# Designing a Nanobody Against a Helix-Turn-Helix Domain

The target is a helix-turn-helix domain from Frankia, and the binder is a nanobody.

Target sequence: MSDDEMLRTSELSRLIKVPVGTLRQWRHRGFGPLGFRVGGTVVYRRSEVDRWLAEQERAERERAPYCAGRASA

Starting nanobody sequence: QVQLVESGGGLVQAGGSLRLSCAASGFTDDIIVMRWYRQAPGKEREWVAAIYVGTGSTYYADSVKGRFTISRDNAKNTVYLQMNSLKPEDTAVYYCNVLTISPSLRFSGYWGQGTQVTVSA

Predicted complex (target, then binder):
């Protein structure tokens, strides 16, 4: 059986240093890692958090190519 | 000035061990996670291990679980990769990577220059 680590909003907040209120606001607006409900609780797969963080890093590099350092080979 | 300096690479025989270090300095934003990646000749760069600064949680790629250990010096922003039971397929340039978050909640990634690890049969 494949197990992915599940994070509640408070656990995600501690992991990536984003306030709980901000994470809730992001979810409301459709921004941030995709969460889903298990019963009455919102949870996030750690794999989705990793994917989303990688996307943020890539997007930041593309936003300012002249001001960003060269990507490593 | 942000700097990431890797060290500890070298040539080792299969079954041997190496300890890589990455010293992080000059960061003004909060560090979220410190990571190791590697890139073998002719292959894409791949993630190896991560340590989250706030929780101490560690994560590993399947190919290295049980053989590699990531750790961090709490007094300094230095991350280590203890590599045991090395195999020729571990041969690669190993890169340190740091992800930060600003007070305005922007994420930025930083890369070191890399250190060569060569494992001979």
């Amino acid at each position: 059986m494949s197990d992915d680590e599940m994070l509640r909003t408070s656990e995600l907040s501690r992991l990536i240093k984003v306030p709980v209120g901000t994470l809730r606001q992001w979810r409301h607006r459709g921004f941030g890692p995709l969460g889903f409900r298990v019963g009455g609780t919102v949870v996030y797969r750690r794999s989705e958090v990793d994917r989303w963080l990688a996307e943020q890093e890539r997007a930041e590099r593309e936003r300012a190519p002249y001001c960003a350092g060269r990507a490593s080979a | 000035q942000v700097q990431l300096v890797e060290s500890g690479g070298g040539l080792v025989q299969a079954g041997g061990s190496l300890r890589l270090s990455c010293a992080a300095s000059g960061f003004t934003d909060d560090i979220i996670v410190m990571r190791w990646y590697r890139q073998a000749p002719g292959k894409e760069r791949e993630w190896v291990a991560a340590i989250y600064v706030g929780t101490g949680s560690t994560y590993y790629a399947d190919s290295v679980k049980g053989r590699f250990t990531i750790s961090r010096d709490n007094a300094k922003n230095t991350v280590y990769l203890q590599m045991n039971s090395l195999k020729p397929e571990d041969t690669a340039v190993y890169y340190c990577n740091v992800l930060t978050i600003s007070p305005s909640l922007r994420f930025s990634g930083y890369w070191g220059q890399g250190t060569q690890v060569t494992v001979s049969a």

Every structure and every effect on binding described here is a plausible estimate from a prediction model; none has been measured. Residues are numbered sequentially along each chain as shown, not by an antibody numbering scheme.

## 1. L99R and S108G

The starting design is the first reference. Two substitutions enter its CDR3 together: L99R replaces a nonpolar side chain with a long, positively charged one, and S108G removes a small polar side chain. How does the pair affect binding?

Result: The pair is predicted to weaken binding severely, so the starting design remains the best design so far. In it, the binder's L99 sits against L53 and E57 of the target, while S108 makes only slight contact with E60. The model gives no reliable placement for the variant, so its new contacts cannot be read. A likely factor is the charge that R99 brings next to nonpolar L53, but the two substitutions are not separated here.

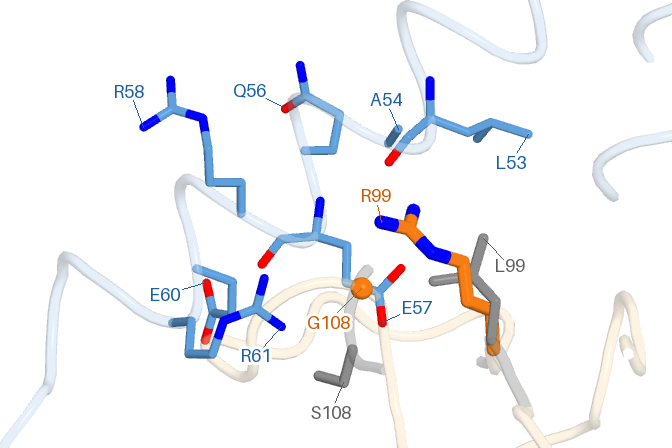
Close-up of L99R and S108G laid onto the earlier design's pose, with the old side chains in gray, the new ones in orange and target residues including L53, E57 and E60 in blue. Throughout, dashed lines are the polar contacts of just the one model drawn; the text counts only contacts that most of the models share.

## 2. I32V

Position 32 lies in CDR1. I32V keeps the side chain nonpolar and branched but makes it slightly smaller. Does this trim matter?

Result: I32V is predicted to strengthen binding, and it is carried forward. I32 rests on the target's I16, and V32 does the same. Elsewhere, the binder's N97 no longer hydrogen-bonds to E57, so the contacts alone do not explain the gain. Perhaps the smaller side chain simply fits better beside I16.

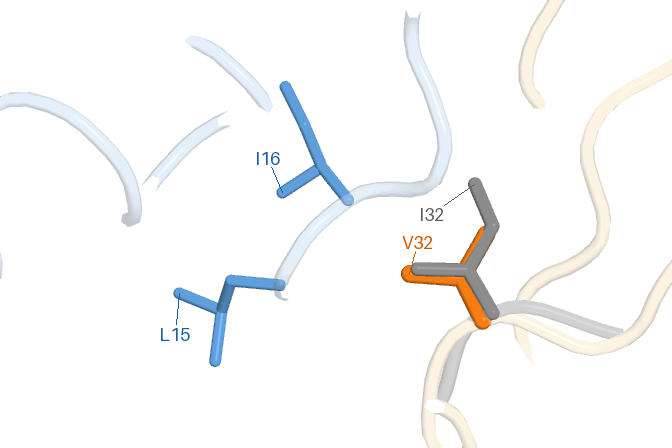
Close-up of I32V, with target residues L15 and I16.

## 3. I101E

In CDR3, I101E exchanges a nonpolar side chain for a negatively charged one. What happens to the best design so far?

Result: Binding is predicted to weaken severely, and the substitution is dropped. I101 lies against the target's K17. No dependable position emerges for E101, so any new contact is unknown. An acidic residue near a lysine might be expected to help, so the contacts do not explain this outcome.

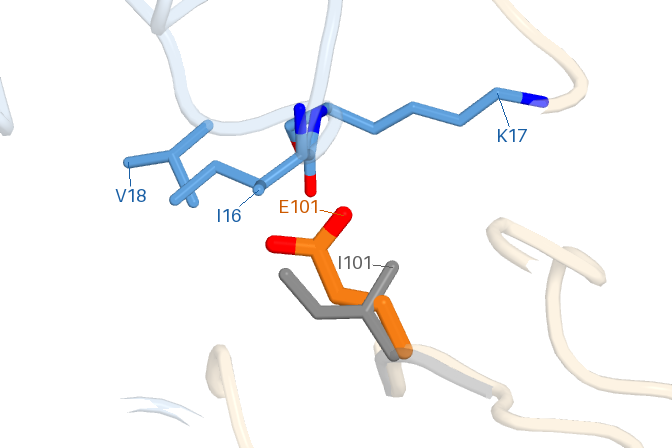
Close-up of I101E laid onto the earlier design's pose, with target residues I16, K17 and V18.

## 4. V32Y

Position 32 now holds valine. V32Y puts a much larger aromatic side chain there, with a hydroxyl group. Can CDR1 accommodate it?

Result: V32Y is predicted to weaken binding severely, so V32 stays. The valine sits on the target's I16, and the model cannot settle on a placement for the tyrosine. Size is the probable problem: isoleucine and valine both work here, the smaller one better, while tyrosine is far bulkier than either.

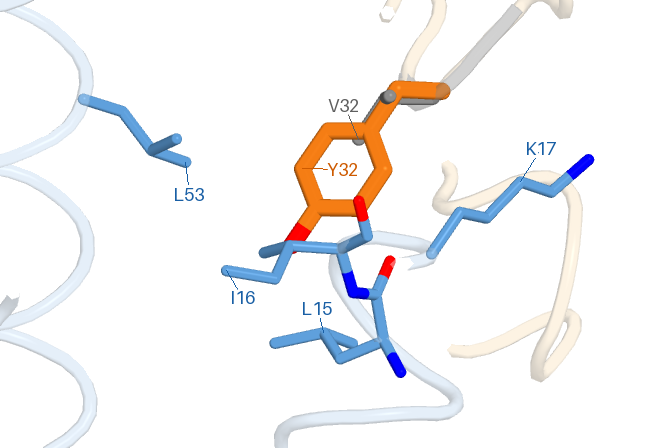
Close-up of V32Y laid onto the earlier design's pose, with target residues L15, I16, K17 and L53.

## 5. Y59E

Y59E, in CDR2, replaces an aromatic side chain with a shorter, negatively charged one. Is the charge tolerated?

Result: It is predicted to weaken binding severely, and Y59 is retained. This tyrosine hydrogen-bonds to the target's E5 and also touches E5 and R46. The variant's own contacts are not reliably modelled. Placing a negative charge near E5 probably causes repulsion, although R46 could offset part of it.

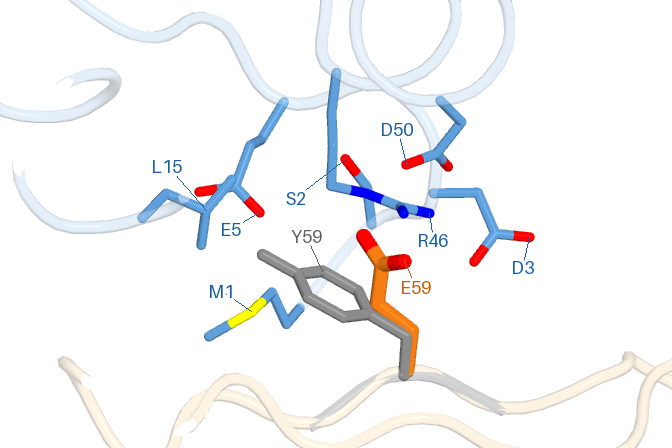
Close-up of Y59E laid onto the earlier design's pose, with target residues including E5, R46 and D50.

## 6. G109S

Position 109 is near the end of CDR3. G109S gives a residue without a side chain a small, polar one. Does the addition change anything?

Result: G109S is predicted to strengthen binding and becomes part of the best design so far. G109 only grazes the target's E57, whereas S109 hydrogen-bonds to it and sits against it. The new polar contact with an acidic residue is a reasonable explanation for the gain.

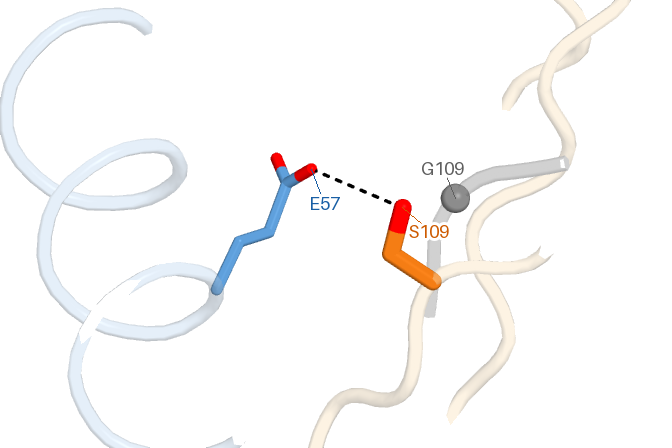
Close-up of G109S, with target residue E57.

## 7. F107R

In CDR3, F107R turns a large aromatic side chain into a long, positively charged one. How does the design respond?

Result: Binding is predicted to weaken severely, and F107 stays. The phenylalanine covers W52, L53 and Q56 on the target. R107 has no trustworthy modelled position. The likely cost is the loss of a nonpolar aromatic surface against W52 and L53.

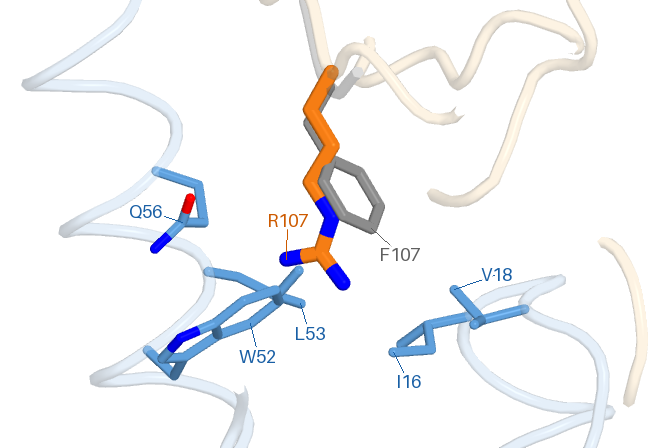
Close-up of F107R laid onto the earlier design's pose, with target residues I16, V18, W52, L53 and Q56.

## 8. D30Q

D30Q, in CDR1, removes a negative charge but keeps a polar side chain of moderate size. Is polarity enough?

Result: Apparently not, since D30Q is predicted to weaken binding severely and is not kept. Here the model does place the new residue: Q30 touches the target's K17, just as D30 does. What differs is the charge, so losing the attraction between aspartate and lysine is the probable cause.

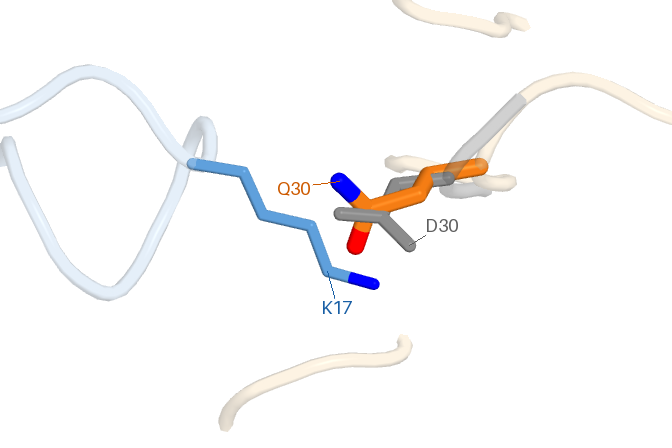
Close-up of D30Q, with target residue K17.

## 9. D30I and Y110N

This design combines a CDR1 substitution, D30I, with one in CDR3, Y110N. The first swaps a charged side chain for a nonpolar one; the second swaps an aromatic side chain for a small polar one. What is the joint effect?

Result: The pair is predicted to weaken binding severely, and neither substitution is carried forward. D30 contacts the target's K17, and Y110 lies against G69 and R70. Neither replacement can be placed with assurance. Losing the negative charge beside K17 may again contribute, but the effect of Y110N cannot be separated from it.

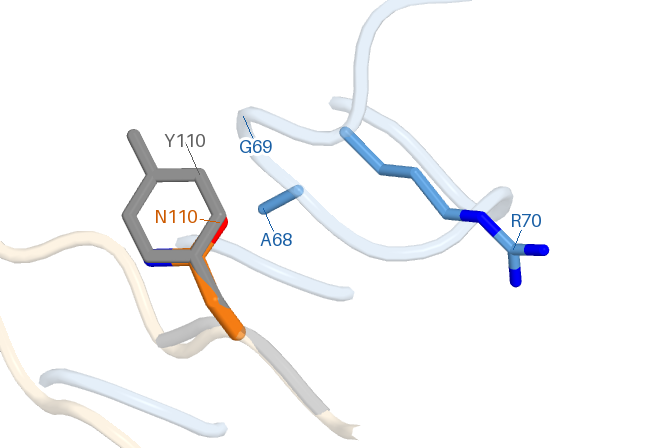
Close-up of Y110N laid onto the earlier design's pose, with target residues A68, G69 and R70.

## 10. Y52D

Y52D replaces a CDR2 tyrosine with a small, negatively charged aspartate. Does the loop keep its hold?

Result: The substitution is predicted to weaken binding severely, so Y52 remains. Y52 rests on the target's L15 and hydrogen-bonds to D50. The contacts of D52 are not reliably modelled. An added negative charge near D50 would probably be unfavorable.

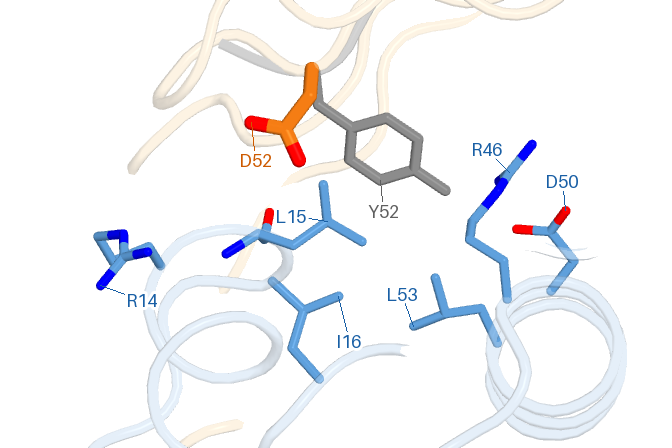
Close-up of Y52D laid onto the earlier design's pose, with target residues including L15, R46 and D50.

## 11. D30L and Y59F

D30L puts a nonpolar side chain in CDR1, while Y59F removes only the hydroxyl group from a CDR2 tyrosine. What do they do together?

Result: Together they are predicted to weaken binding severely, and both are set aside. In the best design so far, D30 meets the target's K17, while Y59 hydrogen-bonds to E5 and touches R46. The variant's contacts cannot be read with assurance. D30L removes the charge facing K17 and Y59F removes a hydrogen-bonding group; either loss could matter, and this design does not divide the blame.

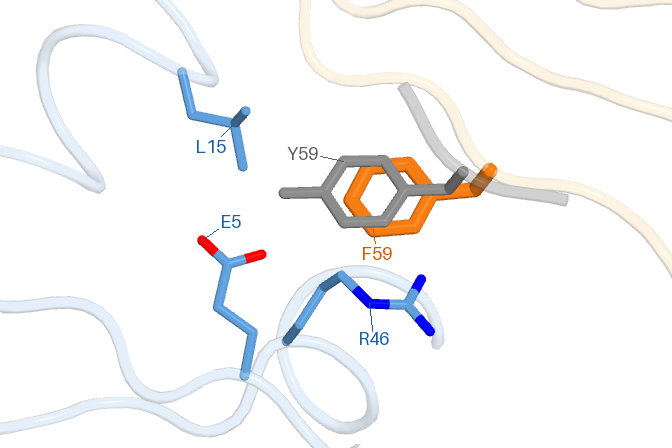
Close-up of Y59F, with target residues E5, L15 and R46.

## 12. D30T and R35S

Both substitutions fall in CDR1, and both replace a charged side chain with a small polar one: D30T and R35S. Can the design do without these charges?

Result: The pair is predicted to weaken binding severely, leaving the best design so far unchanged. D30 contacts K17 on the target, and R35 forms a salt bridge with E57. Neither new side chain has a dependable placement. Removing two charges that face opposite charges is the probable cause, though their shares remain unknown.

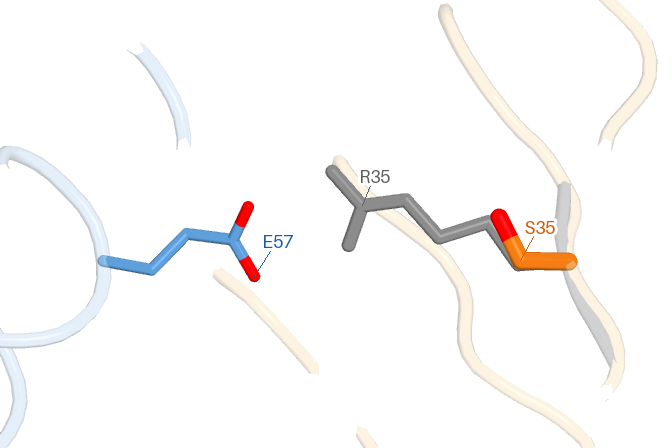
Close-up of R35S laid onto the earlier design's pose, with target residue E57.

## 13. L99V

L99V is a mild change in CDR3: the side chain stays nonpolar but becomes smaller. Is the difference felt?

Result: L99V is predicted to leave binding about the same, so L99 is kept. L99 touches the target's L53 and E57, whereas V99 touches only E57. The binder's Y110 also loses its contact with G69. Valine's smaller size probably accounts for the lost contact with L53, yet the predicted cost is negligible.

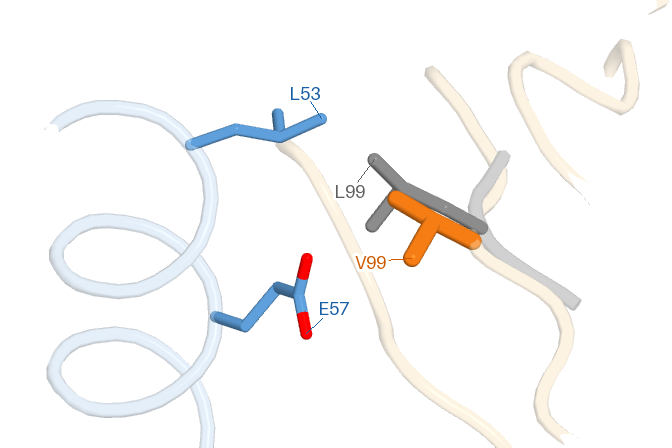
Close-up of L99V, with target residues L53 and E57.

## 14. V33A and L105Y

V33A shortens a nonpolar side chain in CDR1, and L105Y exchanges a nonpolar CDR3 side chain for a larger aromatic one. What does the combination do?

Result: It is predicted to strengthen binding, and both substitutions are carried forward. Position 33 has no steady target contact before or after. L105 touches T22 and W26 on the target; Y105 keeps both and adds P19. The binder's F107 also gains V18, while Y52 loses its hydrogen bond to D50. The larger aromatic side chain at 105 may help by covering more of the target, but V33A could contribute indirectly.

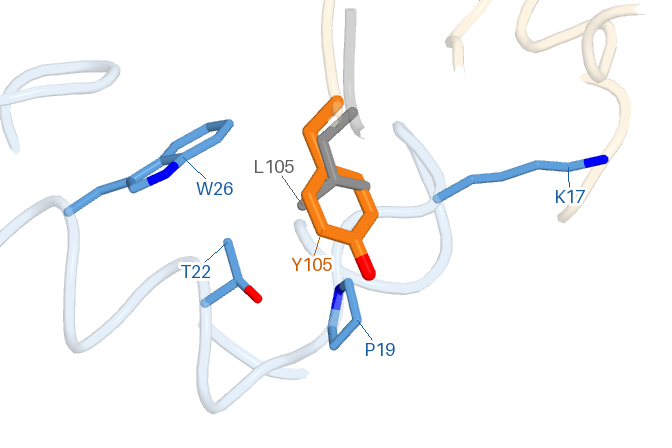
Close-up of L105Y, with target residues K17, P19, T22 and W26.

## 15. F107T

F107T replaces the large aromatic side chain in CDR3 with a small polar one, this time without adding charge. Does that suit position 107?

Result: It is predicted to weaken binding severely, and F107 is retained. The phenylalanine now reaches I16, V18, W52, L53 and Q56 on the target. T107 has no reliable modelled contacts. Threonine is probably too small to cover this largely nonpolar patch.

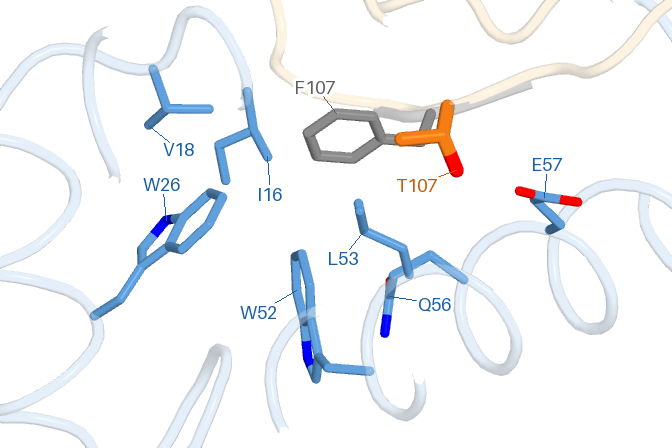
Close-up of F107T, with target residues including I16, V18, W52, L53 and Q56.

## 16. L99Y

L99Y puts a larger aromatic side chain with a hydroxyl group at position 99 in CDR3. How does it compare with leucine?

Result: L99Y is predicted to weaken binding severely, so L99 stays. Y99 still touches the target's L53 and E57, and its side chain adds a hydrogen bond to the backbone of L53. Y59 also gains a hydrogen bond to R46, while F107 loses its contact with V18. That single loss hardly accounts for so large a drop, so the contacts leave the result unexplained.

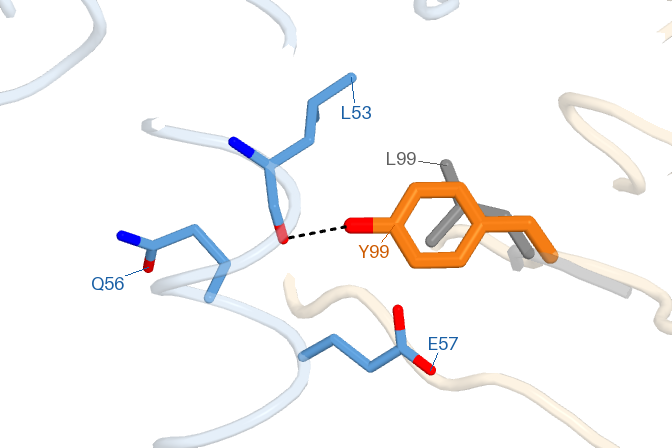
Close-up of L99Y, with target residues L53, Q56 and E57.

## The final design

The best design overall carries I32V, V33A, L105Y and G109S. It is predicted to bind far more strongly than the starting design.

Final nanobody sequence: QVQLVESGGGLVQAGGSLRLSCAASGFTDDIVAMRWYRQAPGKEREWVAAIYVGTGSTYYADSVKGRFTISRDNAKNTVYLQMNSLKPEDTAVYYCNVLTISPSYRFSSYWGQGTQVTVSA

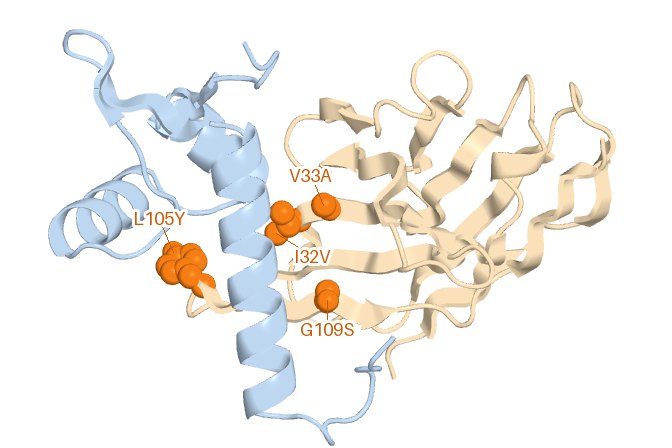
The whole final complex, with the target in pale blue, the binder in pale orange and the side chains that differ from the start as orange spheres.

## What this target wants from a binder

The predictions favor a nonpolar core framed by matched charges. At the core, position 107 needs a large aromatic side chain over I16, V18, W52 and L53; arginine and threonine both fare badly. Position 32 favors a compact nonpolar residue beside I16, with valine ahead of isoleucine and tyrosine to be avoided. Position 99 accepts leucine or valine but not tyrosine, and arginine looks poor in a paired test. Position 101 favors isoleucine over glutamate, for reasons the contacts leave open. Tyrosine at 105 looks useful near P19, T22 and W26, although it was tested only alongside V33A.

Around this core, position 30 calls for a negative charge facing K17: even glutamine, which keeps the contact, is predicted to be much weaker. R35 faces E57 and is probably best kept, though its loss was tested only together with a change at 30. S109 adds a favorable polar contact with E57.

In CDR2, tyrosines at 52 and 59 are favored, and acidic replacements near D50 and E5 should be avoided. Whether Y59 needs its hydroxyl group is unsettled, as is the importance of Y110, because each question was tested only alongside a substitution at D30.